How does an antibody grip a surface where charge and grease sit side by side? The site here, on a PadR family transcriptional regulator from Mycoplasmatota, is mostly helical and mixes arginines, lysines and carboxylates with leucines and aromatic rings. Covering the oily groups is favorable, but covering a polar one costs it its water, and the binder has to offer something in return.

The target sequence: MNTQMKKGIVELCIMKLIQHKKSSTFEILSKMKNLEVSENTIYPILRRLYSDGFLKQEKANNEVGAPRKYYDLTDRGLEQLNLLMGEWEEFTHSVNQILKGENHE

The starting antibody Fv: VH: QVQLQQSGPEVVKPGASVKMSCKASGYTFTSYAMHWVRQKPGQGLDWIGYIQPDDGDADYDEKFKGKATLTSDTSTSTAYMELSSLRSEDTAVYYCARLATSTLGGDAENYWGQGTLVTVSS VL: DIVMTQSPDSLAVSLGERVTMNCKSSQSLFYFLYNKSDLAWYQQKPGQSPKLLIYWASTRQSGVPDRFSGSGSGTDFTLTISSVQAEDVAVYYCQQGFEGYTFGGGTKLEIK

Modelled complex:
């Protein structure tokens, strides 16, 4: 899967991680490293998600050894995540039908 | 209704700095980034950068780093841009804008200020 | 960096004519799960701020007349005005939002 196709999937994964638990940039990078996604892909996506009103930032009160900022989803961001989840489910269902020798839902 | 009201025109000498404002109303100021765009006379649109008002983080196009400084005041719902060390080629209209596009199920949230003309006269 | 190239630089047409203008990006703007390309078209009339016409390459913004349509995907995009009106005199800009924010150089539309 080329870098262009990965951007949509990475966006979905980032939003899902944040929905599960509000997350610092460091936590997002660490989790996405397991999927072999680089900082050069993640930072532009975070900036876009914020610009579109999908993310909000909260300050941590912990001053020592902890990240200063956490991301959480806005209401608009949660709606977007649900729509992207729907698109992902439809796509993966269609792909699995083809890979298993079925081509219709 | 969303409005972005920009400060009035400025005439300044080379070497000076200018700080312009963009007052937002009709939406939650901290929910969206505020973008800034330059348009030189008779020319196209150049993206300058944006600011995230809730924490004051800003990001800039490379050619505006060191030239533009973006700030905001959440208590007045106002974004600011300061341009430093002005030269005649900095003469332009400067727009603030909210450039959020539509989601799969949402509306486009695209709004522009009226522009601030900065004239650098030698 | 994504470079946006518009053509032609200017057009002069008669009222009621069909107009086509082009925008090309140096990289694909296609967003996988969106199944759309992140390309917007703006209209800027003389002395006015830019106004969004089209987003996601082909979705018309509310209040934009249906004589305006966008098409294309990936790297090649077209704005079409099916029957040009006098009020359509403007410069038209494409803009990518896939990676950063970059505008094309514009296409100026005039009436003969």
């Amino acid at each position: 899967m080329n870098t262009q196709m990965k951007k949509g999937i990475v966006e979905l994964c980032i939003m899902k991680l944040i929905q599960h638990k509000k997350s610092s940039t460091f936590e997002i990078l660490s989790k996405m490293k397991n999927l072999e996604v680089s900082e050069n892909t993640i930072y532009p996506i975070l900036r876009r998600l914020y610009s579109d009103g999908f993310l909000k930032q909260e300050k941590a009160n912990n001053e020592v050894g902890a990240p200063r900022k956490y991301y959480d989803l806005t209401d608009r961001g949660l709606e977007q995540l649900n729509l992207l989840m729907g698109e992902w489910e439809e796509f993966t269902h269609s792909v699995n039908q083809i890979l298993k020798g079925e081509n219709h839902e | 209704q969303v409005q972005l009201q920009q400060s009035g025109p400025e005439v300044v000498k080379p070497g000076a700095s200018v700080k312009m404002s963009c007052k937002a109303s009709g939406y939650t100021f901290t929910s969206y980034a505020m973008h800034w765009v330059r348009q030189k006379p008779g020319q196209g649109l150049d993206w300058i950068g944006y600011i995230q008002p809730d924490d004051g983080d800003a990001d800039y196009d490379e050619k505006f780093k060191g030239k533009a400084t973006l700030t905001s005041d959440t208590s007045t719902s106002t974004a600011y841009m300061e341009l430093s060390s002005l030269r005649s080629e900095d003469t332009a209209v400067y727009y603030c804008a909210r450039l959020a596009t539509s989601t799969l199920g949402g509306d486009a949230e695209n709004y522009w200020g009226q522009g601030t003309l900065v004239t650098v006269s030698s | 960096d994504i470079v946006m190239t518009q053509s032609p630089d200017s057009l002069a047409v008669s009222l009621g004519e069909r107009v086509t203008m082009n925008c090309k990006s140096s990289q694909s703007l296609f967003y996988f799960l969106y199944n759309k390309s992140d390309l917007a078209w703006y209209q800027q009339k003389p002395g006015q701020s830019p106004k969004l016409l089209i987003y996601w390459a082909s979705t018309r913004q509310s209040g934009v007349p249906d004589r305006f349509s966008g098409s294309g995907s990936g790297t090649d995009f077209t704005l079409t005005i099916s029957s040009v009106q006098a009020e359509d005199v403007a410069v038209y800009y494409c803009q990518q939002g896939f990676e950063g924010y970059t505008f094309g150089g514009g296409t100026k539309l005039e009436i003969k």

All structures and binding outcomes here are computed predictions, with no experiment behind them. Numbering is sequential along each chain, with no antibody scheme applied. Binder residues are labeled heavy or light, and unlabeled residues belong to the target. Each mutant is built on and compared with the template, the best design up to that point.

Heavy D54->V + light L33->V gives a much poorer predicted binder. In the template, heavy D54 in CDR-H2 hydrogen bonds to the target's Y50, while light L33 in CDR-L1 rests against G8, L12 and W88. Valine cannot make that side-chain bond and has less reach than leucine. The mutant has no reliable pose, and either loss could be responsible.

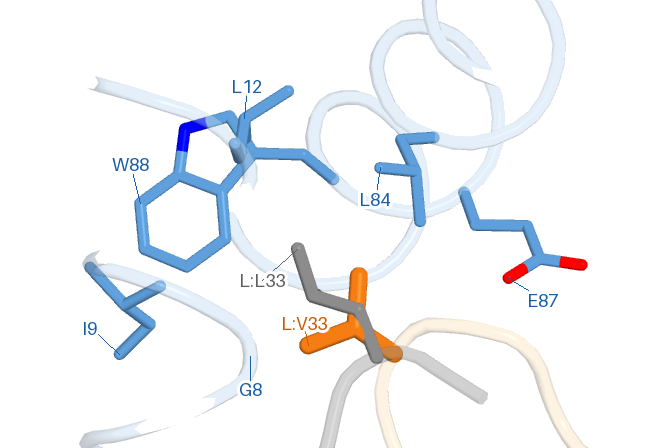
Light L33->V near target G8, L12 and W88, with the old side chain in gray, the new one in orange and target residues in blue. The close-ups each come from a single predicted structure, whose polar contacts are dashed; the description keeps to bonds found in a majority of the models.

Light Y34->L is far less likely to bind, by the model. This CDR-L1 tyrosine hydrogen bonds to E11 and Q80 and lies against L84. Leucine keeps the hydrophobic character but has nothing to offer the polar partners, which may be why no convincing complex emerges.

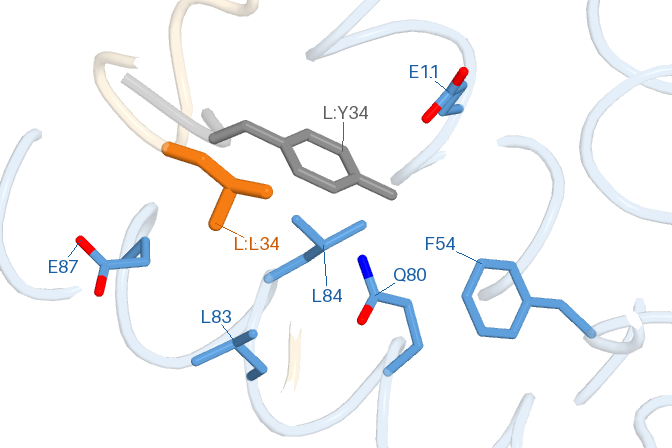
Light Y34->L with target E11, Q80 and L84.

With heavy D54->S + light Y34->K, the result is a poorer predicted binder. Serine could in principle replace the aspartate's bond to Y50, and lysine could pair with E11. But serine is shorter, and flexible lysine lacks a ring to lay against L84. The pose is too uncertain to show either substitute at work.

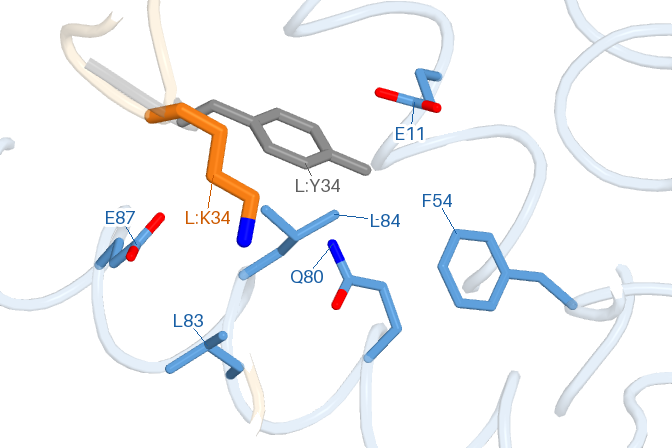
Light Y34->K beside target E11, Q80 and L84.

Light Y31->I makes a better predicted binder. The tyrosine touches K7 and R48, whereas isoleucine keeps only K7. The gains appear next door in CDR-L1: light F32 gives up I9 but forms a backbone-to-backbone hydrogen bond with Q4, and light L33 reaches E87. A compact, branched side chain may let the loop settle better against the helix. This mutant becomes the template.

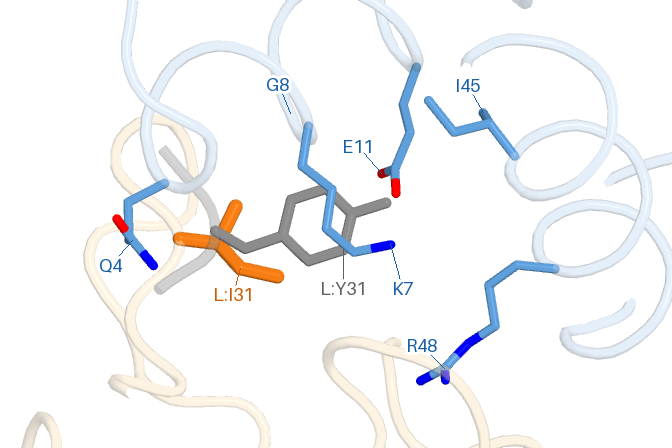
Light Y31->I near target Q4, K7 and R48.

Light Y34->F leaves the antibody much less likely to bind, by the model, and without a dependable pose. Phenylalanine retains a ring that could meet L84 and removes only the hydroxyl. That points to the hydrogen bonds with E11 and Q80 as a major part of this tyrosine's contribution.

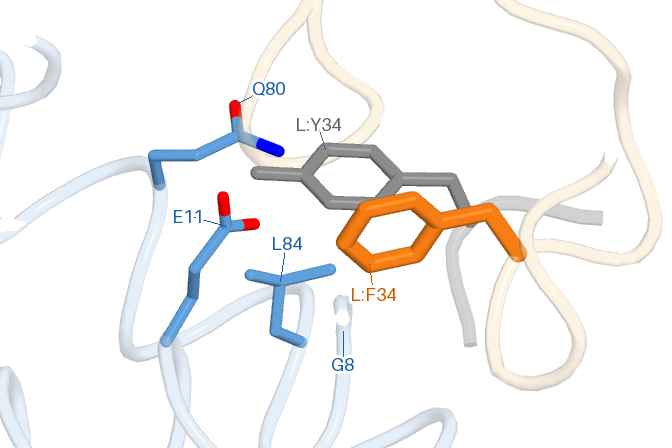
Light Y34->F among target G8, E11, Q80 and L84.

Heavy D55->W is a poorer predicted binder. The CDR-H2 aspartate hydrogen bonds to Q57, and tryptophan instead spreads over Q57, K59 and K69. Elsewhere, heavy T101 picks up D52, but heavy T30 and heavy H35 lose their hydrogen bonds to Y50 and S51, and heavy Y32 leaves G53. The large ring seems to buy surface at the expense of polar contacts.

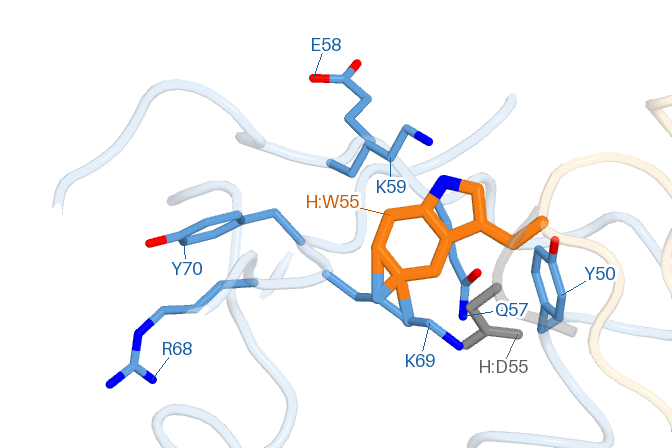
Heavy D55->W with target Q57, K59 and K69.

By the model, light I31->P is far less likely to bind. Isoleucine sits against K7, while the proline version cannot be placed with confidence. Proline restricts the backbone and removes its amide hydrogen, so it plausibly distorts the loop that carries light F32, light L33 and light Y34.

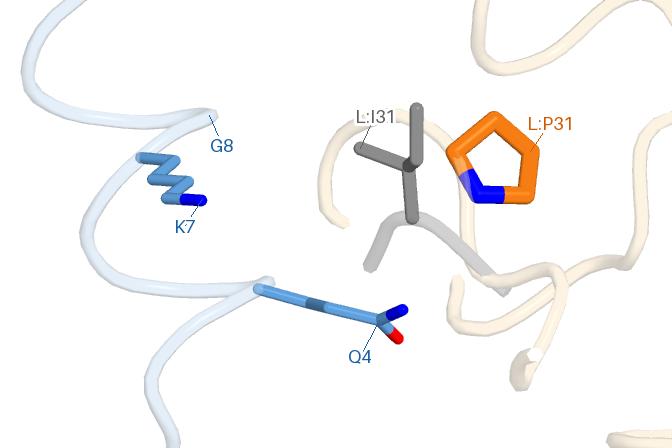
Light I31->P beside target Q4, K7 and G8.

Heavy Y32->F yields a better predicted binder. In the template this CDR-H1 tyrosine contacts only G53, and its hydroxyl has no hydrogen bond to the target. Phenylalanine meets D52, G53 and R76, and neighboring heavy A33 gains a backbone-to-backbone bond with S51, although light Y101 loses its own bond to that serine. Shedding an unpaired hydroxyl may let the ring fit more snugly. The mutation is carried forward.

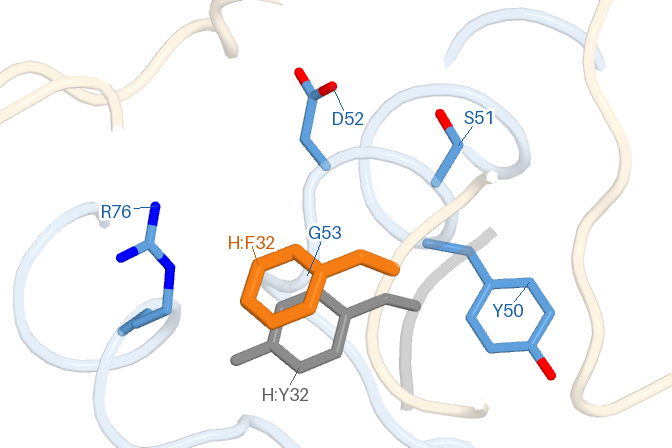
Heavy Y32->F near target S51, D52, G53 and R76.

The pair light F32->P + light F98->M is a much poorer predicted binder, with no trustworthy pose. Light F32 covers M5 and F91 and bonds to Q4 through its backbone. Light F98, in CDR-L3, lies along T3, Q4 and K7. Both rings over the target's first helix disappear together, and proline also constrains CDR-L1, so the blame cannot be divided.

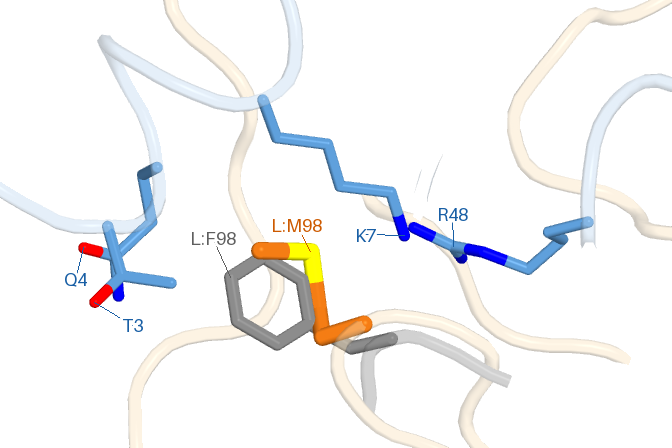
Light F98->M with target T3, Q4 and K7.

Heavy S102->T + heavy L104->W is much less likely to bind, by the model. In CDR-H3, the serine hydrogen bonds to D52, both residues bond to Q80 through their backbones, and the leucine nestles against Q80, L83 and L84. Afterwards, threonine only grazes R76, tryptophan lies on E79 and L83, and those hydrogen bonds are gone. The added bulk appears to displace the loop.

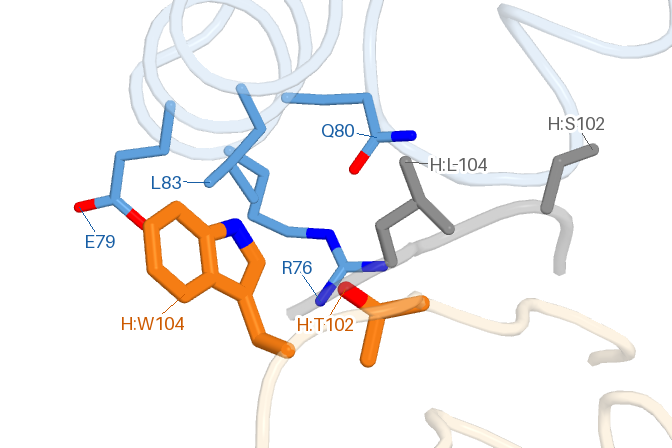
Heavy L104->W + heavy S102->T near target R76, E79, Q80 and L83, with the old binder laid onto the new pose.

Heavy Q52->I + light G97->R is about as likely to bind as the template, by the model. Isoleucine trades glutamine's hydrogen bond to the Y50 backbone for packing on Y50 and S51. Arginine keeps glycine's backbone bond to R48 but brings a second positive charge close to it. Heavy D54 gains a bond to Q57, while heavy S102 loses its bonds to D52 and Q80. Gains and losses may cancel, and the template stays.

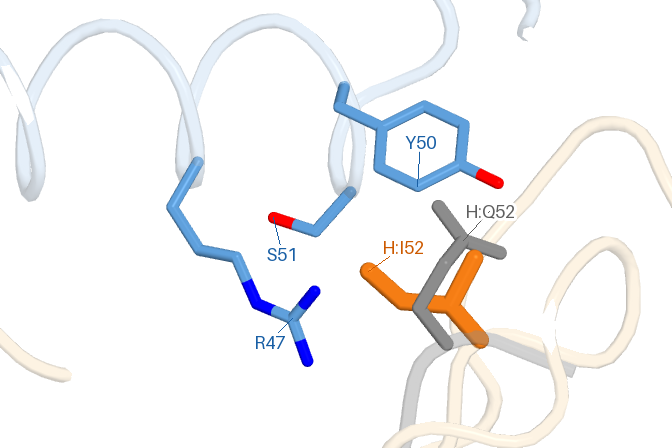
Heavy Q52->I beside target R47, Y50 and S51.

Heavy T103->L produces a far poorer predicted binder. The threonine only brushes F54, R76 and Q80, whereas leucine packs against F54, Q80 and L84 and adds a backbone bond to Q80. Locally that looks attractive, but heavy S102 loses its bonds to D52 and Q80, and heavy A33 its bond to S51. Making room for leucine probably pulls these partners out of register.

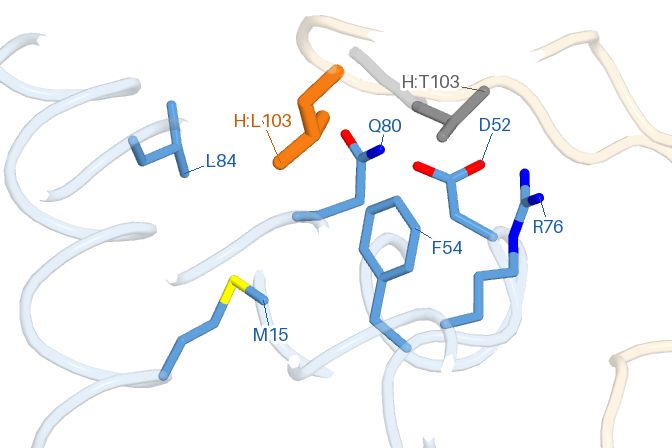
Heavy T103->L with target F54, R76, Q80 and L84.

Light F98->Y is less likely to bind, by the model. Tyrosine preserves the contacts with Q4 and K7 but loses T3, and its hydroxyl finds no partner on the target. The backbone bonds from light F32 to Q4 and from heavy A33 to S51 also go, suggesting a small shift of the whole Fv that new CDR-H2 packing does not repay.

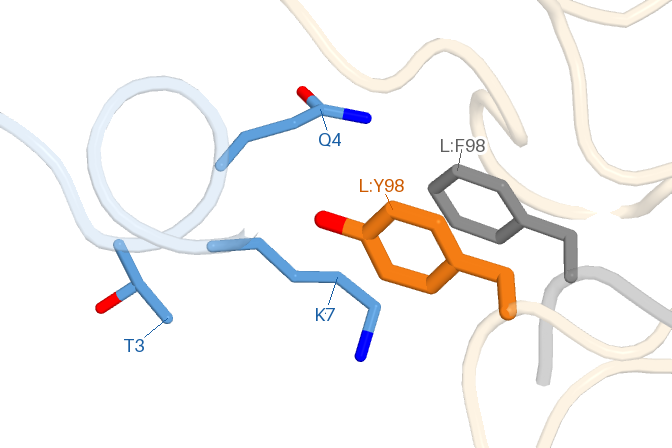
Light F98->Y near target T3, Q4 and K7.

With light Y34->N, the design is a much poorer predicted binder and has no well-defined pose. Asparagine can hydrogen bond, but it is probably too short to bridge E11 and Q80, and it lacks the ring that now lies against G8 and L84. Polarity alone does not seem to be enough.

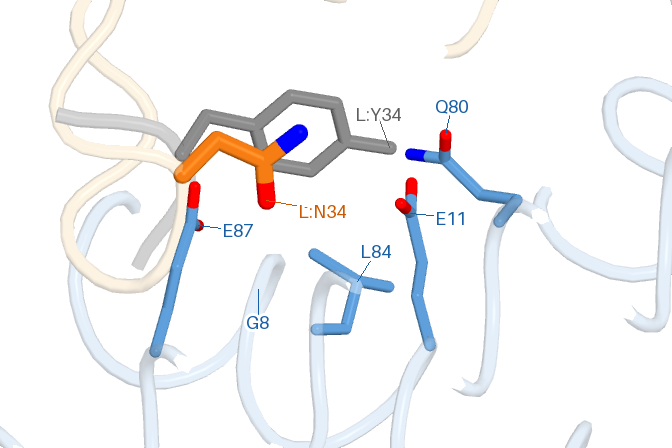
Light Y34->N among target G8, E11, Q80 and L84.

Light F30->L + light Y34->D is far less likely to bind, by the model. Light F30 makes only a glancing contact with Q4, though it could help shape CDR-L1. Aspartate removes the tyrosine's ring and hydroxyl and would bring negative charge toward E11. That makes it the likelier culprit, but the two mutations are not separated and the pose is unreliable.

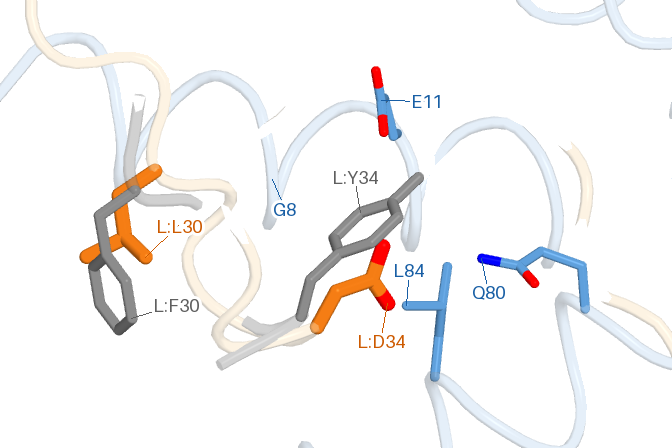
Light Y34->D + light F30->L with target G8, E11, Q80 and L84.

Heavy S31->D + heavy A100->I is a better predicted binder. Heavy position 31 stays on the fringe, skimming G53 before and after. In CDR-H3, alanine has no steady contact, while isoleucine reaches D52. In CDR-H2, heavy D55 takes over the R47 salt bridge from heavy D57 and gains a backbone bond to Y50, and heavy D54 bonds to the Q57 backbone. Filling a gap and adding negative charge near a basic surface could each help, so neither gets sole credit. Both enter the template.

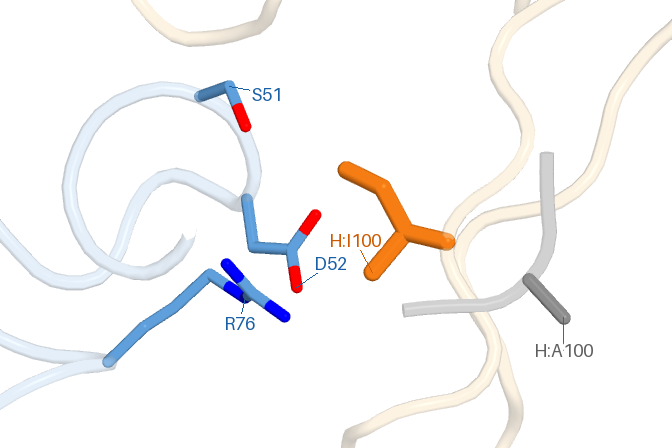
Heavy A100->I near target S51, D52 and R76.

Light Y34->F + light Y101->L gives a far poorer predicted binder. Phenylalanine holds on to L84 but loses G8 and the bonds to E11 and Q80. In CDR-L3, light Y101 hydrogen bonds to and packs against R48, while leucine makes no lasting contact. Light Y34->F is already damaging alone in an earlier template, so the cost of the leucine is unknown.

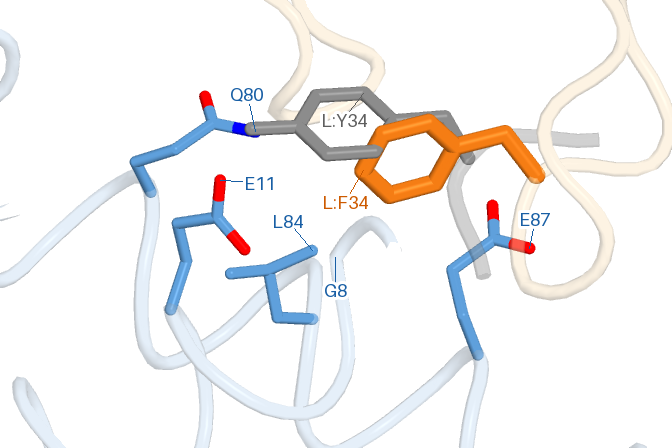
Light Y34->F beside target G8, E11, Q80 and L84.

The best design overall combines light Y31->I + heavy Y32->F + heavy S31->D + heavy A100->I. It is a far better predicted binder than the starting antibody, and its interface is modeled with confidence.

Its sequence: VH: QVQLQQSGPEVVKPGASVKMSCKASGYTFTDFAMHWVRQKPGQGLDWIGYIQPDDGDADYDEKFKGKATLTSDTSTSTAYMELSSLRSEDTAVYYCARLITSTLGGDAENYWGQGTLVTVSS VL: DIVMTQSPDSLAVSLGERVTMNCKSSQSLFIFLYNKSDLAWYQQKPGQSPKLLIYWASTRQSGVPDRFSGSGSGTDFTLTISSVQAEDVAVYYCQQGFEGYTFGGGTKLEIK

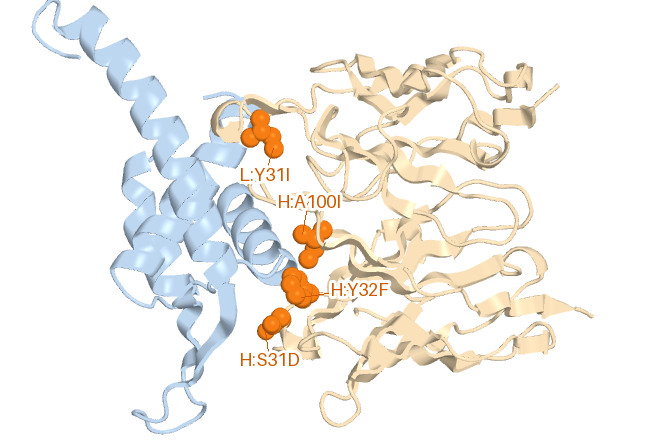
The whole final complex, with the target in pale blue, the binder in pale orange and side chains that differ from the start as orange spheres.

What does this target want? Above all, the predictions favor tyrosine at light 34, with its ring against G8 and L84 and its hydroxyl serving E11 and Q80. Around it they favor hydrophobic side chains: isoleucine at light 31 on K7, phenylalanine at light 98 along T3, Q4 and K7, and, though tested only in paired mutations, phenylalanine at light 32 on M5 and F91 and leucine at light 33 on L12 and W88. Light Y101 supplies a partner for R48.

On the heavy chain, the favored design sets phenylalanine at position 32 against G53 and R76, and aspartates at 54 and 55 toward Y50, Q57 and R47. Isoleucine at heavy 100 meets D52, though its benefit is seen only together with heavy D31. Small polar residues at heavy 102 and 103, followed by leucine at 104, maintain the hydrogen bonds to D52, R76 and Q80.

The predictions disfavor replacing light Y34, putting proline into CDR-L1, adding bulk at heavy 55 or across heavy 102 to 104, and leaving an unpaired hydroxyl on the rings at heavy 32 or light 98. Extra packing tends to be favored only when the surrounding hydrogen bonds largely survive it.